The target is an EthD domain-containing protein from Bacillaceae, possibly a single domain of it: MAKIMVIYQEPKDVAEFKQYYENNHMALVKDVPNVKHAEVNYVSAAMNTDKPYFLTATIEFGSKEQLEDAMQSPAWAKVSEDGQNMMKFLDEPPLLLITE

The starting binder is a 126-residue nanobody: EVQLVESGGGLVQAGDSLRLSCTASGRITSSYAMAWFRQAPGKEREFVSVILTGFSYTDYADSVRGRFSISADSAKNTVYLQMNSLKPEDTAVYYCAVVNILRVRNVRWKEEYDHWGQGTQVTVSS

Predicted starting complex, target first:
């Protein structure tokens, strides 16, 4: 099993970002092959940090090989490009973690 | 097998700019990180910058953040390092490196990289 976890800090405009993320960005993620599960969670509280963590997204694949194959897809390229579009809403780039 | 060739190094004065390039032979897929490291005389090789083309993500060592910019041209299998506002402390041999991010723990760690270029010398005089 392989997961990608993306952790966003609070955007410049919360309502605008949420609308774009849910309606545009996550719609692109649905076309990515080999996705077993995708989950978006909004942060309600963060402890032991001064960072204003806002949203976590987790995308699950059956294996690192399935993740690697998905990364070669045209759908993946669209998600990656849209990540750059989202940077205009953000003061900090998101954290990227790859987990088991 | 991937081979990497750096170019663009030279002798410049403090405050000048240089642009390094690194061209990879062989296939670099979107699961690869392409990075720059540098090594000053008598020092260990240290992380400078990395680009994850499959995520459109870039990162920088604190010492160069805001002055250096990494980019890639996937059609040419080439990564670039734009170095602005150069300081004598930036004097080093600059190395290009690549690694598959799915097989490493951290793309900032030099020990994780398995393909390196020969290096290009950058000398910044005061």
């Amino acid at each position: 099993m392989a997961k990608i976890m993306v952790i966003y800090q609070e955007p410049k405009d919360v309502a605008e970002f949420k609308q774009y993320y849910e309606n545009n960005h996550m719609a692109l993620v649905k076309d990515v092959p080999n996705v077993k599960h995708a989950e978006v969670n909004y942060v309600s509280a963060a402890m032991n940090t001064d960072k204003p963590y806002f949203l976590t997204a987790t995308i699950e694949f059956g294996s690192k090989e399935q993740l690697e194959d998905a990364m070669q897809s045209p759908a993946w390229a669209k998600v990656s490009e849209d990540g750059q579009n989202m940077m205009k809403f953000l003061d900090e780039p998101p954290l990227l973690l790859i987990t088991e | 097998e991937v081979q990497l060739v750096e170019s663009g190094g030279g002798l410049v004065q403090a405050g000048d700019s240089l642009r390094l390039s690194c061209t990879a032979s062989g296939r670099i897929t979107s699961s690869y990180a392409m990075a720059w490291f540098r090594q000053a005389p008598g020092k260990e090789r240290e992380f400078v910058s990395v680009i994850l083309t499959g995520f459109s993500y870039t990162d920088y060592a604190d010492s160069v953040r805001g002055r250096f910019s990494i980019s890639a041209d996937s059609a040419k299998n080439t990564v670039y390092l734009q170095m602005n506002s150069l300081k004598p402390e930036d004097t080093a041999v600059y190395y290009c490196a690549v690694v598959n991010i799915l097989r490493v723990r951290n793309v900032r760690w030099k020990e994780e990289y398995d393909h390196w270029g020969q290096g290009t010398q950058v000398t910044v005089s005061s």

Residues are numbered sequentially along each chain, without an antibody numbering scheme. Every structure and binding effect described here is a computational prediction, not a measurement.

The site combines the target's helical residues between Lys64 and Met87 with hydrophobic strand residues, including Ile4, Leu96 and Ile98. The nanobody's CDR1 loop meets target Glu68 and Met71, CDR2 lies against Trp76, Ser80 and Gln84, and CDR3 reaches Lys64, Leu67, Glu68 and Ile98. Each design makes one substitution in the parent sequence, meaning the best design so far.

## Serine 56 to tyrosine

Changing serine 56 to tyrosine in CDR2 leaves computed binding about level. The serine hydrogen-bonds to target Ser80 and Gln84, whereas the tyrosine gives up those bonds and rests against Gly83, Gln84 and Met87. The extra packing seems to offset the lost polar contacts, and the parent keeps its serine.

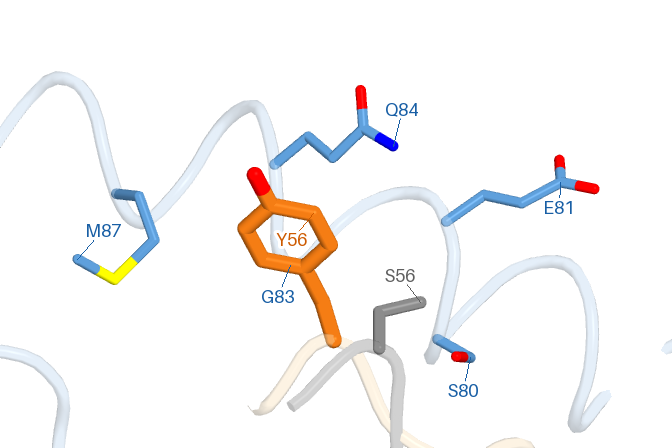
Serine 56 to tyrosine beside target Ser80, Gln84 and Met87, with the old side chain gray, the new one orange and target residues blue. These views use one predicted model apiece and draw its polar contacts as dashes; some don't hold up in repeat predictions, and the text doesn't count them.

## Glycine 54 to alanine

With glycine 54 changed to alanine in CDR2, computed binding goes down sharply. The residue's backbone hydrogen bond moves from target Trp76 to Ser80, while binder Ile101 picks up contact with target Met71. Even a methyl group may crowd this spot or restrict a backbone shape that glycine allows.

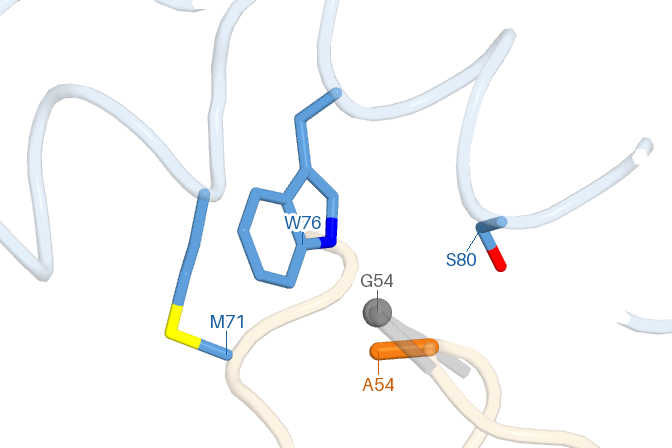
Glycine 54 to alanine near target Met71, Trp76 and Ser80.

## Serine 30 to arginine

Serine 30 to arginine, in CDR1, outperforms the parent in silico. Serine hydrogen-bonds only to the backbone of target Met71. Arginine bonds to the backbones of Met71, Gln72 and Ser73, packs against Met71 and Ala77, and adds a bond from its own backbone to Gln72.

Its long side chain ends in several hydrogen-bond donors, which probably suit the carbonyls exposed where this helix gives way to a loop. Although binder Ile101 loses touch with target Ile98, Arg30 joins the parent sequence.

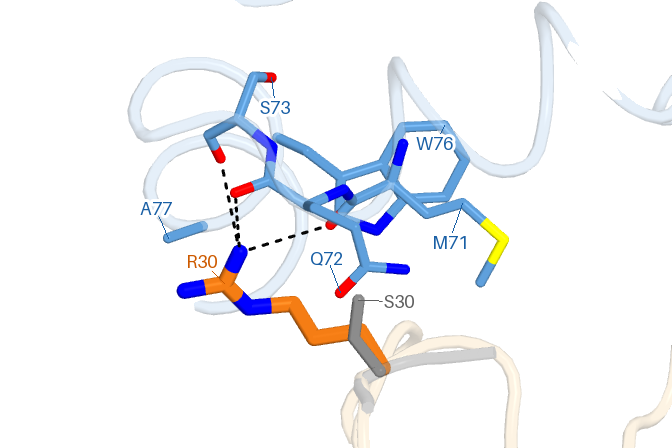
Serine 30 to arginine with target Met71, Gln72, Ser73 and Ala77.

## Serine 56 to tyrosine, alongside Arg30

On the new parent, serine 56 to tyrosine again makes little predicted difference. Hydrogen bonds to target Ser80 are traded for wider packing across Gly83, Gln84 and Met87, and binder Thr29 gains contact with target Gln72. Serine stays.

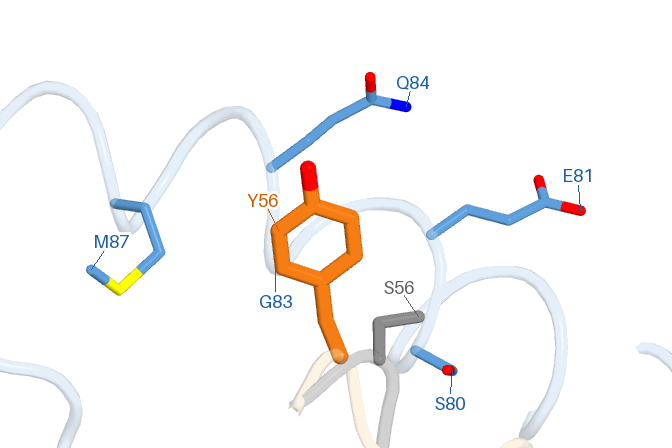
Serine 56 to tyrosine near target Ser80, Gly83, Gln84 and Met87.

## Leucine 102 to phenylalanine

In CDR3, leucine 102 to phenylalanine is expected to hurt. Leucine sits against target Leu67 and Glu68, with its backbone hydrogen-bonded to Lys64. The ring extends the packing to Lys64, Met71 and Ile98, but the bond disappears. Accommodating it may displace the loop, so touching more of the target need not mean fitting better.

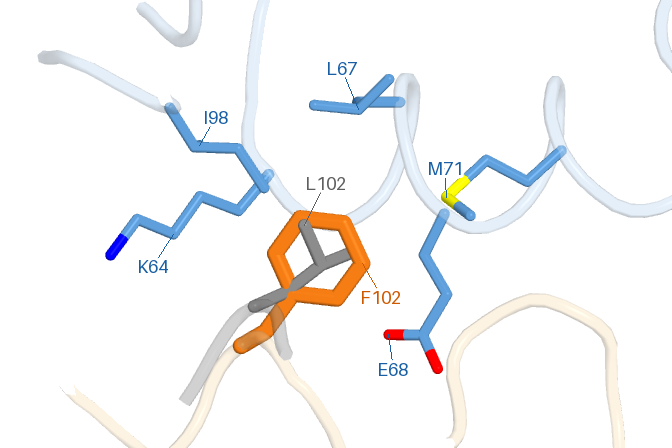
Leucine 102 to phenylalanine among target Lys64, Leu67, Glu68, Met71 and Ile98.

## Arginine 30 to lysine

Arginine 30 to lysine underperforms in silico. Lysine keeps the packing on target Met71 and its own backbone bond to Gln72, but loses Ala77 and the bonds to the target's backbone. Binder Ile101 and Leu102 regain contact with target Ile98, apparently without compensating. Since both side chains are positive, arginine's advantage likely lies in its reach and arrangement of donors.

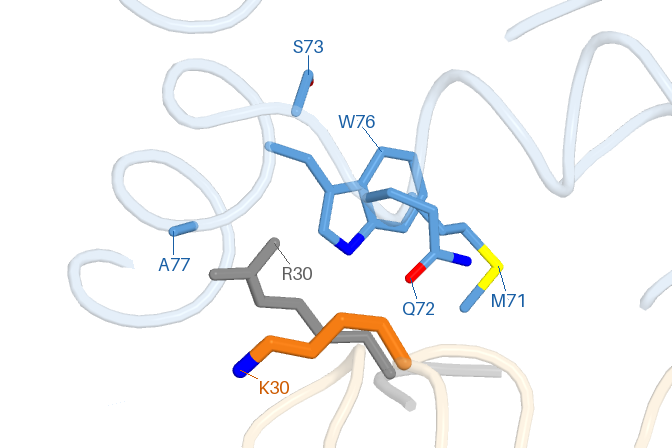
Arginine 30 to lysine beside target Met71, Gln72, Ser73 and Ala77.

## Glycine 54 to isoleucine

Computed binding falls steeply when glycine 54 becomes isoleucine. The glycine's backbone bonds to target Trp76 and Ser80 in the parent, but the variant has no reliable predicted placement. Together with the alanine result, this suggests that the close approach leaves no room for a side chain.

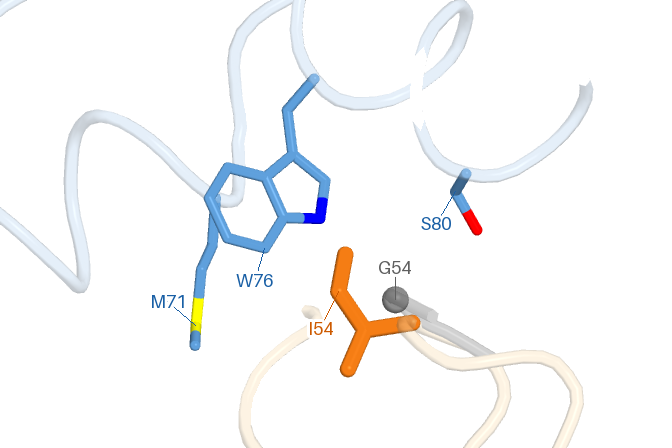
Glycine 54 to isoleucine near target Met71, Trp76 and Ser80.

## Threonine 53 to arginine

Threonine 53 to arginine, in CDR2, sends computed binding up. Both residues only graze target Ser80, and the one new contact is between binder Thr29 and target Gln72. The contacts offer no clear explanation. Arg53 is carried forward with Arg30.

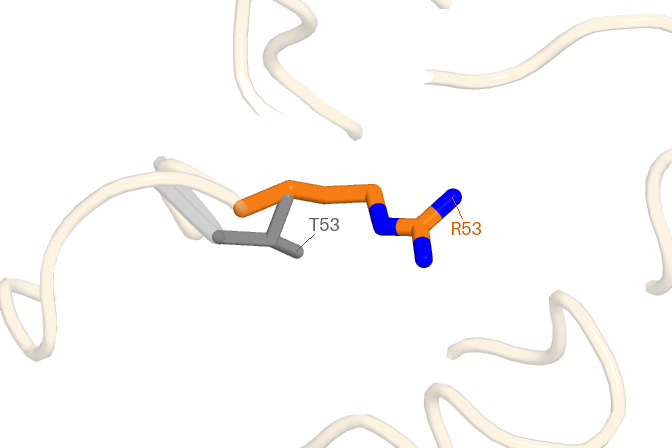
Threonine 53 to arginine, with no target residue close enough to draw.

## Phenylalanine 55 to methionine

Replacing phenylalanine 55 with methionine in CDR2 lowers computed binding. The phenyl ring nestles among target Met71, Trp76 and Leu96, while methionine holds only the latter two. A flexible chain probably fills this hydrophobic patch less well than a flat ring.

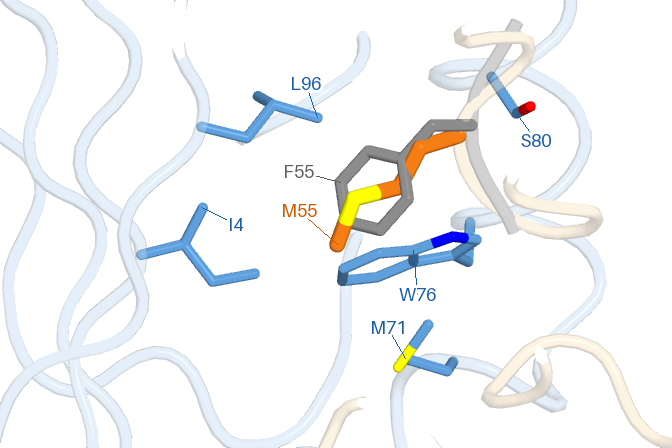
Phenylalanine 55 to methionine among target Met71, Trp76 and Leu96.

## Phenylalanine 55 to tryptophan

Phenylalanine 55 to tryptophan also underperforms the parent in silico. The larger ring keeps target Trp76 and Leu96 and reaches Ile4, but it too loses Met71. The patch appears to select for shape as well as hydrophobicity.

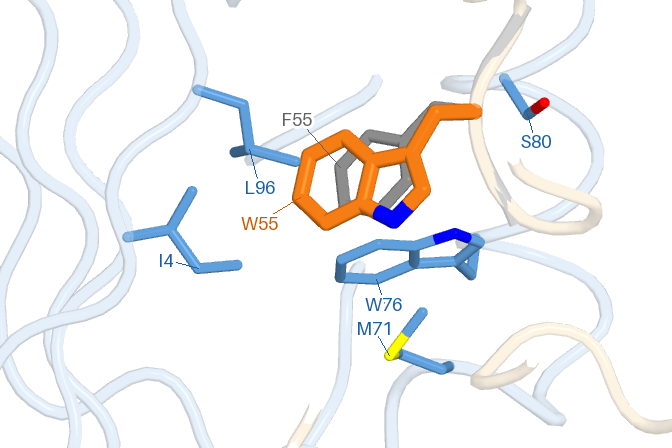
Phenylalanine 55 to tryptophan with target Ile4, Met71, Trp76 and Leu96.

## Arginine 30 to tyrosine

Changing arginine 30 to tyrosine is expected to hurt considerably. Of arginine's contacts, only the packing on target Met71 remains. Binder Ser31 also stops packing against target Glu68, and binder Tyr57 against target Pro94. A rigid ring with one hydroxyl seems unable to reproduce the hydrogen-bond network, and may unsettle the wider interface.

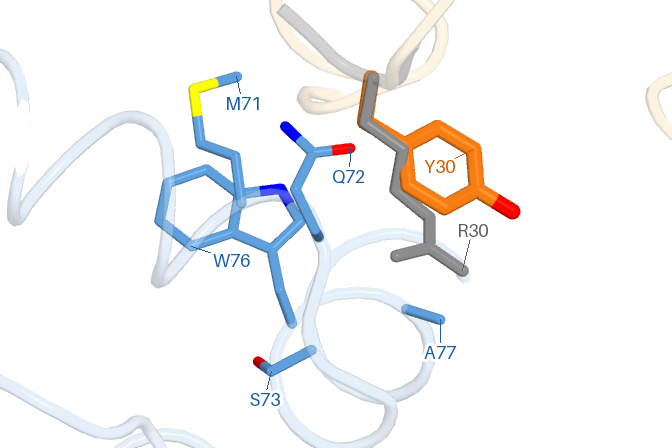
Arginine 30 to tyrosine beside target Met71, Gln72, Ser73 and Ala77.

## Threonine 29 to glutamine

Computed binding goes down with threonine 29 to glutamine in CDR1. Both side chains lean on target Gln72, so the contacts leave the drop unexplained. The parent retains threonine.

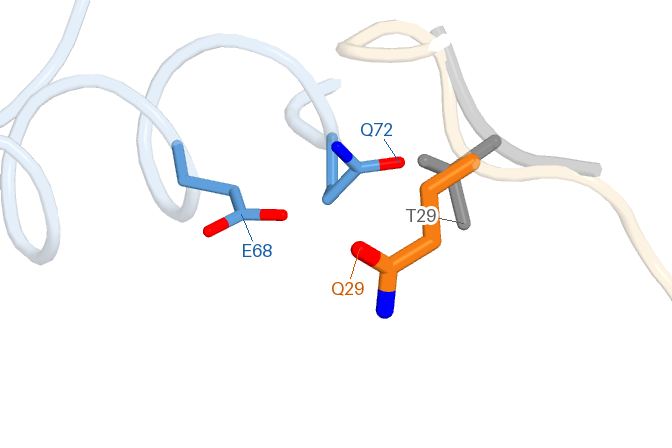
Threonine 29 to glutamine near target Glu68 and Gln72.

## Phenylalanine 55 to histidine

Phenylalanine 55 to histidine underperforms by a wide margin in silico. Where phenylalanine lies against target Met71, Trp76 and Leu96, this variant yields no trustworthy docked structure. Its smaller, polar ring is presumably a poor match for such greasy surroundings.

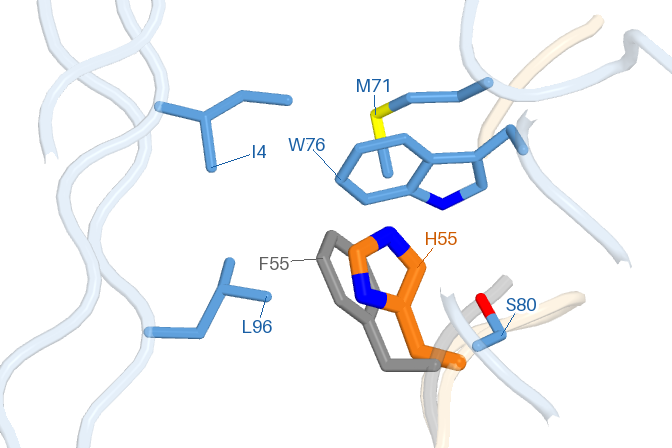
Phenylalanine 55 to histidine near target Met71, Trp76 and Leu96.

## Arginine 30 to glycine

Arginine 30 to glycine brings a large drop in computed binding, and the model cannot place the nanobody with confidence. Glycine has no side chain to bond with the backbone of target Met71, Gln72 and Ser73, and it may also loosen CDR1.

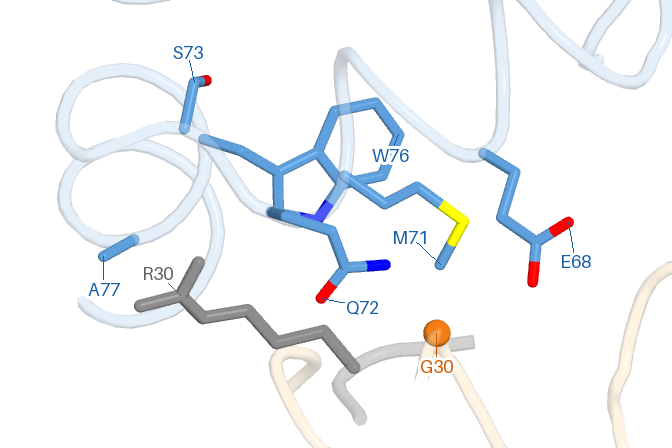
Arginine 30 to glycine, laid onto the parent's pose, near target Met71, Gln72 and Ser73.

## Arginine 30 to lysine, alongside Arg53

With Arg53 present, arginine 30 to lysine is again expected to hurt. Lysine packs against target Met71 and Gln72 and keeps its backbone bond to Gln72, but Ala77 and the bonds to the target's backbone are lost. Binder Thr29 also slips off target Gln72. Positive charge alone still appears insufficient.

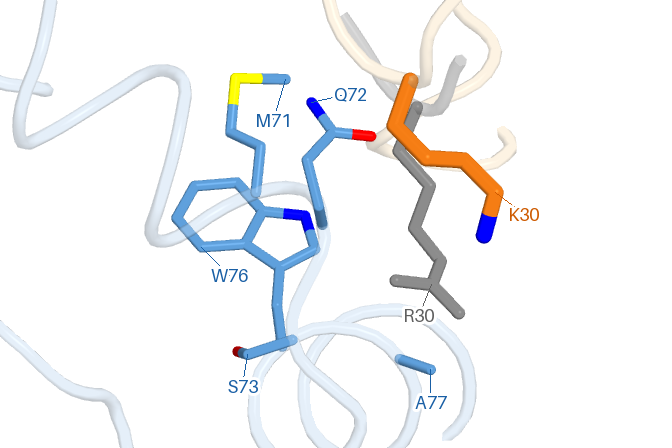
Arginine 30 to lysine with target Met71, Gln72, Ser73 and Ala77.

## Tyrosine 32 to aspartate

Tyrosine 32 to aspartate, in CDR1, outperforms the parent in silico. Neither residue holds a consistent contact with the target. Elsewhere, binder Phe55 gains a backbone hydrogen bond to target Ser80, while binder Thr29 loses target Gln72. The benefit may be indirect, perhaps through loop positioning, though the contacts do not establish this. Asp32 is kept.

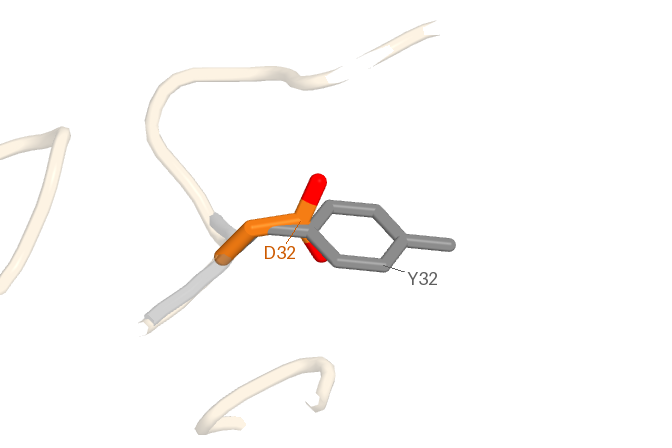
Tyrosine 32 to aspartate, with no target residue close enough to draw.

## What this target wants

The best design carries serine 30 to arginine, tyrosine 32 to aspartate and threonine 53 to arginine. It far outperforms the starting nanobody in silico and has a confidently predicted interface.

Its sequence is: EVQLVESGGGLVQAGDSLRLSCTASGRITRSDAMAWFRQAPGKEREFVSVILRGFSYTDYADSVRGRFSISADSAKNTVYLQMNSLKPEDTAVYYCAVVNILRVRNVRWKEEYDHWGQGTQVTVSS

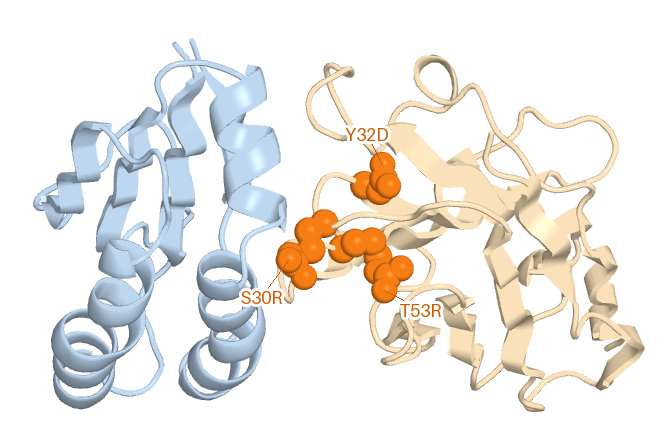
The whole final complex, with the target pale blue, the binder pale orange and the side chains that differ from the start as orange spheres.

The predictions favor arginine at binder position 30, bonding to the backbone of target Met71, Gln72 and Ser73. In CDR2 they favor glycine at 54, close against target Trp76 and Ser80, and phenylalanine at 55, filling the patch formed by Met71, Trp76 and Leu96. In CDR3 they prefer leucine at 102, which packs against target Leu67, Glu68 and Ile98 while keeping its backbone bond to Lys64.

Binder Ser31 and Asn100 hydrogen-bond to target Glu68, and binder Tyr57 covers target Met87, Pro93 and Pro94, though these positions are untested. Position 56 accepts serine or tyrosine about equally. Asp32 and Arg53 are favored despite little direct contact, so positions beside the interface are worth exploring.

The computed results argue against a side chain at 54, a polar, flexible or oversized replacement at 55, phenylalanine at 102, glutamine at 29, and any tested alternative to arginine at 30, even the similarly charged lysine.